# Editing an antibody Fv against the endonuclease VapC

A glutamine near the end of a helix, flanked by a leucine and an isoleucine, marks the surface studied here. It belongs to the tRNA(fMet)-specific endonuclease VapC of Granulicella aggregans. All structures and binding outcomes below were predicted by computer, and none was measured.

Target sequence: MIQQRQYMLDTNMASYIIKGTHPNVSSRLTQVPMDQLLISAVTEGELIYGLERKPNATALRRLVESFLQIVTVLPWDSVVARVYGTVRANLETQGTPMGNLDTMIGAHSLAVGAVVVTHDKAFRHIFGLQLEDWTV

Starting Fv: VH: QVQLQESGPGLVKPSETLSLTCTVSGGSISSYSSSWVRQPPGKGLEWIGYIYDGVNTNYNPSLKSRLTISVDMSKSQFSLTLSSATAADTAVYYCARKYNSFDVPRRYYWGQGTLVTVSS VL: DIVMTQSPLSLPVTPGEPASISCRSSQSLSENSALLQLAWYLQKPGQSPQLLIYLVYRRDSGVPDRFSGSGSGTDFTLKISRVEAEDVGVYYCMQSEDYPRTFGQGTRLEIK

Numbering runs sequentially along each chain. Binder residues carry the prefix VH or VL, and unprefixed residues belong to the target. Each round edited the best design so far, called the parent.

## 1. VL L35F/Y54R/R58H

The affinity of the VL L35F/Y54R/R58H variant probably sank below the parent's. The edits lay in CDR-L1, the framework and CDR-L2, respectively. Neither design docked reliably, so contacts could not explain the decline.

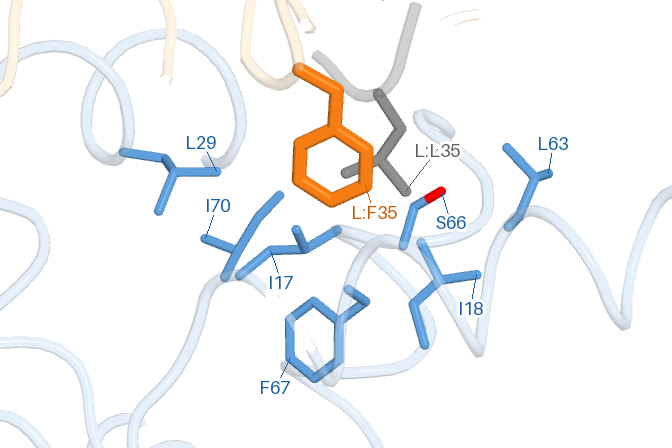
VL L35F near I17, I18, F67 and I70, with the old side chain gray, the new one orange and target residues blue. Here and below, any dashes link polar atoms that lie close in one sampled model; the discussion ignores those that don't recur across predictions.

## 2. VH K98M/R106Q and VL R58I

VH K98M/R106Q with VL R58I was predicted to be unfavorable for binding. Three positive charges left CDR-H3 and CDR-L2, but without a trustworthy pose their roles remained unknown.

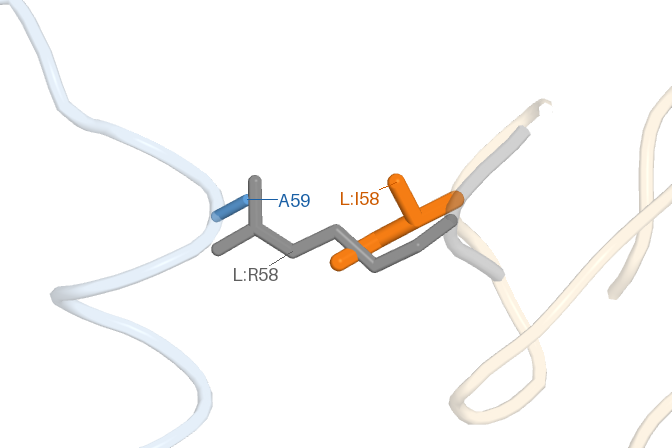
VL R58I near A59, with the old binder superimposed on the new pose.

## 3. VH F102M and VL R59W

Set against the parent, the VH F102M plus VL R59W variant was indistinguishable in modelled binding. Its placement stayed uncertain after these CDR-H3 and CDR-L2 edits, and the starting design was retained.

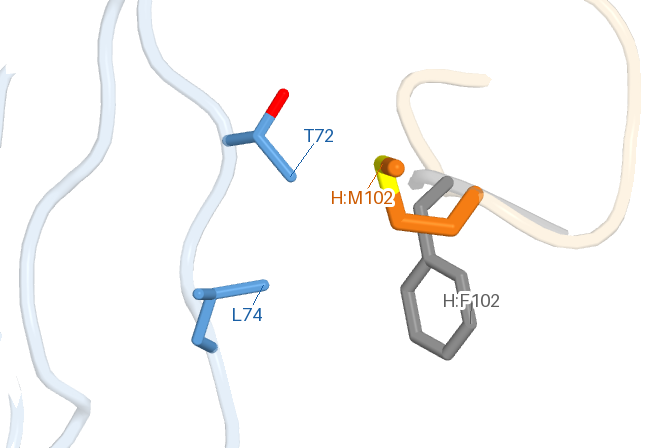
VH F102M near T72 and L74, with the old binder overlaid on the new pose.

## 4. VH Y52W

With VH Y52W, predicted affinity rose above the parent's. A credible pose emerged, in which this CDR-H2 tryptophan lay against I48 and E65. The broader ring plausibly covered these helical side chains better than tyrosine could. The variant became the parent.

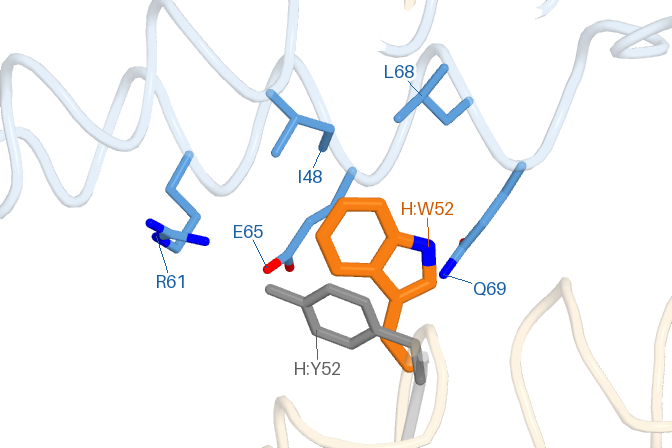
VH Y52W among I48, E65 and L68, with the old binder superimposed on the new pose.

## 5. VH Y32K/S33Y/D53H

VH Y32K/S33Y/D53H was computed to be favorable for binding and was carried forward. In CDR-H1, VH S33 had only grazed Q69, whereas the larger tyrosine rested against it. VH positions 32 and 53 lacked stable contacts before and after. VH N56 gained a hydrogen bond to E65, while VH R106 lost M34 and I70. The tyrosine was a plausible contributor, but was not tested alone.

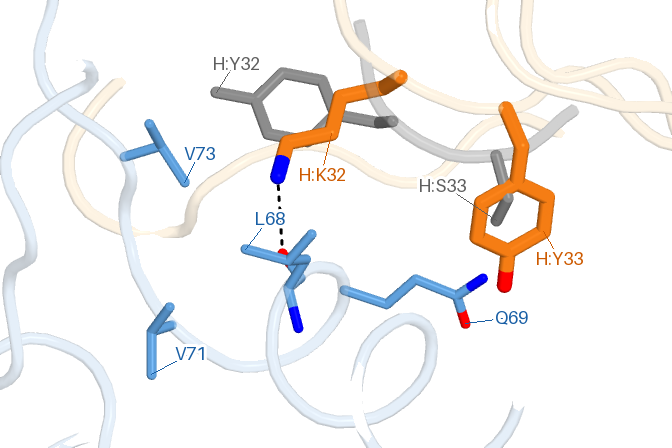
VH S33Y and VH Y32K beside L68, Q69, V71 and V73.

## 6. VL Q37L

The VL Q37L variant's predicted binding could not be told apart from the parent's. Glutamine and leucine both leaned on S66 from CDR-L1, suggesting that the amide was dispensable. Contacts elsewhere shifted in both directions, and the parent stayed.

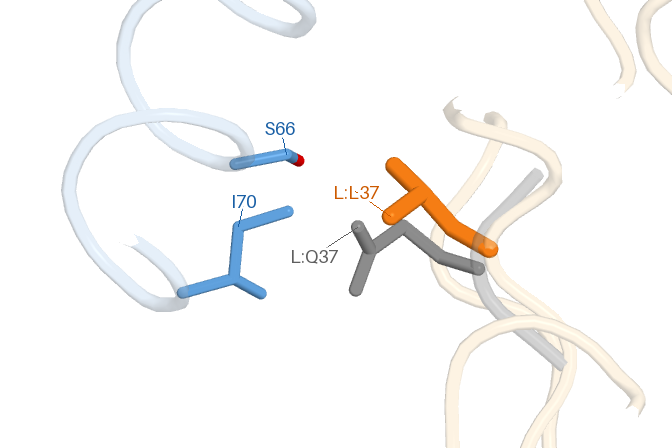
VL Q37L beside S66 and I70.

## 7. VL Y99W

VL Y99W probably lowered affinity relative to the parent. The CDR-L3 tyrosine had packed against R62, which tryptophan only brushed, and the bond from VH N56 to E65 disappeared. The double ring may have been too bulky to settle along the arginine.

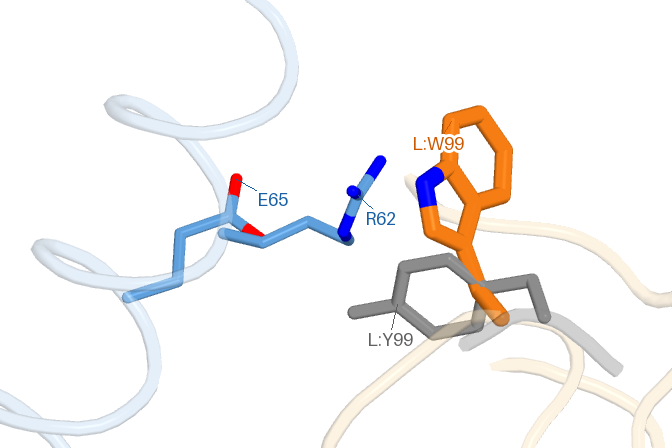
VL Y99W beside R62 and E65.

## 8. VH R107W

VH R107W was modelled as unfavorable for binding. This CDR-H3 arginine had hydrogen-bonded to the backbone of Q69 and I70. Tryptophan packed against both residues but made neither bond, suggesting that bulk was a poor substitute for hydrogen-bond donors at this helix end.

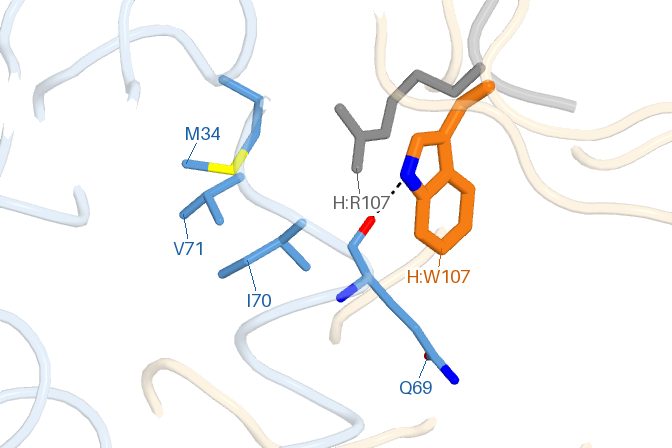
VH R107W near M34, Q69, I70 and V71.

## 9. VH F102R and VL Q37L

Combining VH F102R with VL Q37L gave superior predicted binding and a new parent. VH F102 had lain on T72 and L74; arginine kept the L74 contact and added a hydrogen bond to Q6. VH N100 and VH R106 gained bonds to the backbone of V73 and I70, respectively, as VH R107 let go of Q69 and I70. VL L37 still met S66. Since that edit alone had been neutral, the arginine was the likelier cause, its long stem and polar tip suiting this mixed strand surface.

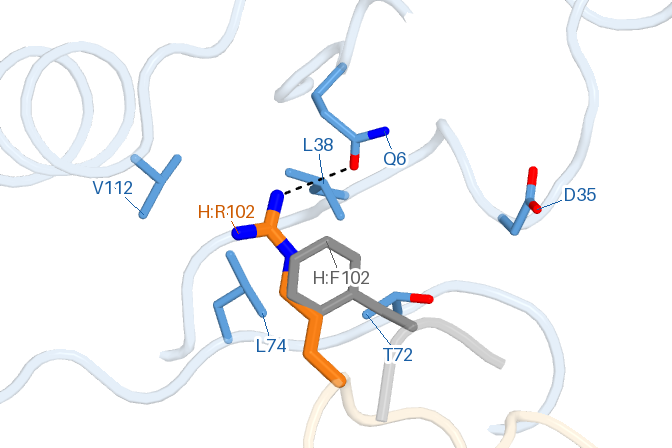
VH F102R among Q6, T72 and L74.

## 10. VH N56D/R106S and VL E97L

The affinity of the VH N56D/R106S plus VL E97L variant was expected to fall below the parent's. The short serine gave up VH R106's packing on M34 and bond to the I70 backbone. VH D56, in CDR-H2, brought negative charge near E65, and VL position 97, in CDR-L3, lost its backbone bond to R62. Any of these could have contributed.

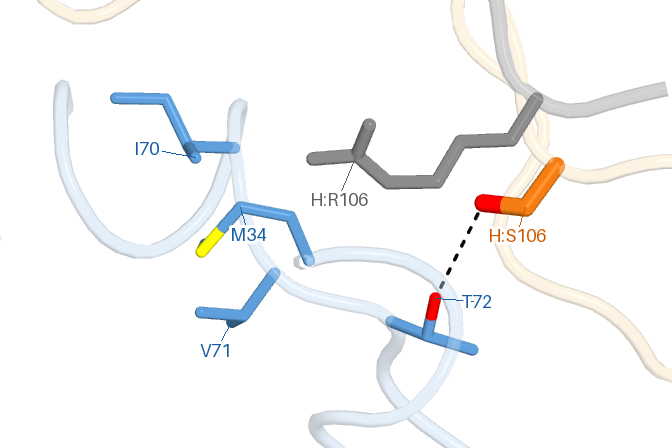
VH R106S near M34, I70 and T72.

## 11. VH N58R and VL L35I/L37P/D98P

VH N58R with VL L35I/L37P/D98P was unfavorable for predicted binding. The CDR-H2 arginine formed a salt bridge with E65 but approached the similarly charged R61 and R62. The prolines removed VL L37's contact with S66 and VL D98's salt bridge with R62, while VL I35 kept I18 and traded F67 for I70. The losses and repulsion may have outweighed the new bridge.

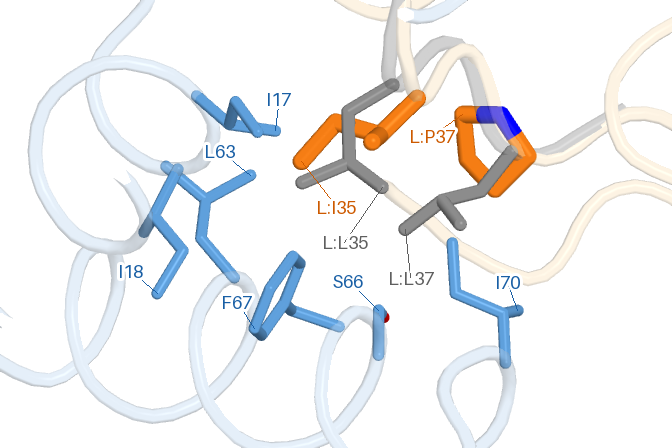
VL L35I and VL L37P near I18, S66, F67 and I70.

## 12. VH N56D/K98R and VL S33F/Y99H

Against the parent, VH N56D/K98R with VL S33F/Y99H showed superior modelled binding, and all four edits were kept. VL S33 had made no lasting contact, whereas phenylalanine spread across S26, S27 and T30 on a target helix. VL H99 preserved the packing on R62, VH R98 only skimmed Q69, and VH D56 again sat near E65. The added CDR-L1 packing offered the simplest explanation, though it was not isolated.

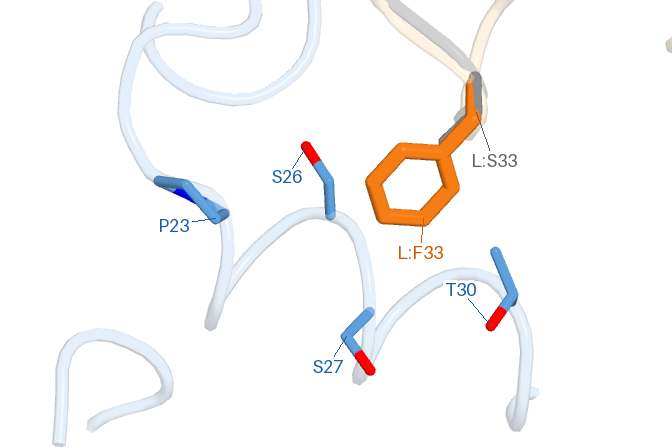
VL S33F beside P23, S26, S27 and T30.

## 13. VH R102Y/R106E and VL L55N

Predicted affinity for VH R102Y/R106E with VL L55N sank far below the parent's, and no reliable pose remained. The arginines had engaged Q6, L74, M34, I70 and T72, and VL L55 had packed against I70 from CDR-L2. Reversing a charge near the acidic D35 while removing nonpolar contact probably undermined this region.

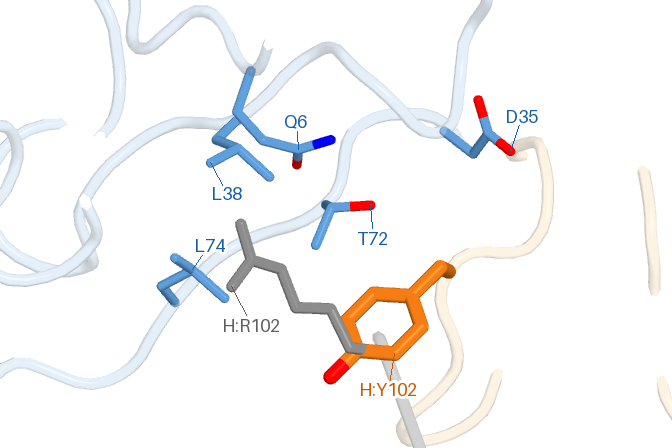
VH R102Y near Q6, T72 and L74, with the variant overlaid on the earlier pose.

## 14. VH V104I and VL E97L/R101F

VH V104I with VL E97L/R101F was predicted to favor binding and became the parent. In CDR-L3, VL position 101 exchanged hydrogen bonds to S66 and Q69 for packing on R62, possibly relieving repulsion between arginines. VL L97 bonded to R62 through its backbone, where the glutamate had made only glancing contact. VH position 104 stayed out of steady contact, but VH K32 now reached Q69 and the backbone of L68 and V71. Credit could not be divided among the edits.

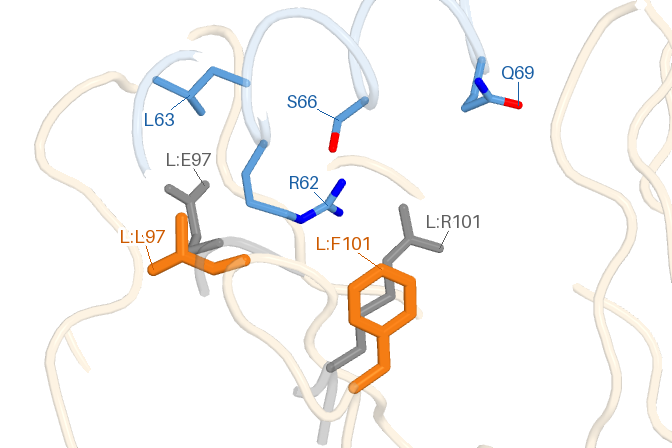
VL R101F and VL E97L near R62, L63, S66 and Q69.

## 15. VH D56N/N100Y

The VH D56N/N100Y variant was inferior to the parent in computed binding. VH D56 had by now formed a salt bridge with R61, which asparagine gave up while hydrogen-bonding to E65. In CDR-H3, VH Y100 added packing and kept the bond to the Q69 backbone, but lost that to I70. Either polar loss might explain the decline.

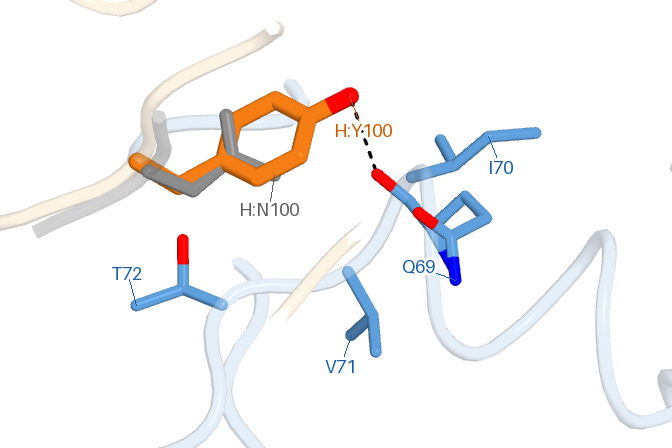
VH N100Y near Q69, I70, V71 and T72.

## 16. VL N32Q/F33L/Y57Q

With VL N32Q/F33L/Y57Q, affinity probably dropped far below the parent's. VL N32 had hydrogen-bonded to the backbone of I17 and I18, while the longer glutamine merely grazed G20. VL L33 met L63 instead of S26, S27 and T30, and VL Q57 lost the tyrosine's contact with T30. This patch apparently depended on a short amide and broad rings, although their shares were unresolved.

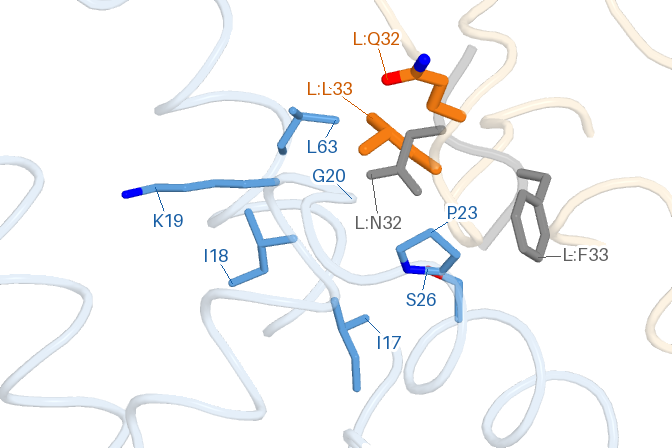
VL F33L and VL N32Q near I17, I18, G20, S26 and L63.

## 17. VH R102F/R106N

VH R102F/R106N was unfavorable for modelled binding. Phenylalanine lost the contact with L74. VH R106 had packed on M34, formed a salt bridge with D35 and hydrogen-bonded to T72 and the backbone of M34 and I70. Asparagine, short and uncharged, scarcely reached M34 and D35, a likely source of the decline.

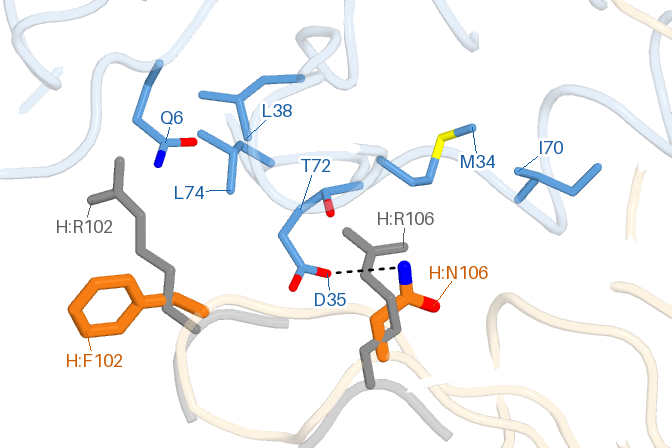
VH R106N and VH R102F near M34, D35, I70, T72 and L74.

## The resulting interface

The round 14 design was the best overall, with a confidently modelled interface and far better predicted binding than the start. It carried VH Y32K/S33Y/Y52W/N56D/K98R/F102R/V104I and VL S33F/Q37L/E97L/Y99H/R101F.

Final Fv: VH: QVQLQESGPGLVKPSETLSLTCTVSGGSISSKYSSWVRQPPGKGLEWIGYIWHGVDTNYNPSLKSRLTISVDMSKSQFSLTLSSATAADTAVYYCARRYNSRDIPRRYYWGQGTLVTVSS VL: DIVMTQSPLSLPVTPGEPASISCRSSQSLSENFALLLLAWYLQKPGQSPQLLIYLVYRRDSGVPDRFSGSGSGTDFTLKISRVEAEDVGVYYCMQSLDHPFTFGQGTRLEIK

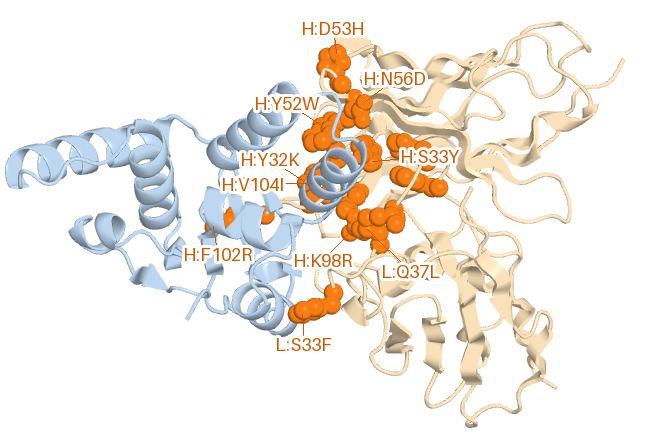
The final complex, with the target pale blue, the binder pale orange and side chains differing from the start as orange spheres.

The predictions favored hydrogen-bond donors for the backbone from L68 to V71, supplied by VH K32, VH N100 and VH R106, the last also pairing with D35. They favored aromatic cover along the helices: VH W52 on E65 and L68, VH Y33 on Q69, VL H99 and VL F101 on R62, and VL F33 and VL Y57 around T30. VH R102 suited L74, VH D56 complemented R61, and the short VL N32 fitted the backbone of I17 and I18. VL L35 and VL L55 provided nonpolar contact with F67 and I70. Many of these preferences were inferred from grouped edits.

The predictions argued against tryptophan at VL 99 or VH 107. Less directly, they argued against shortening or reversing the charge of VH R106, placing prolines at VL 37 and VL 98, adding positive charge beside R61 and R62, and removing the rings around T30.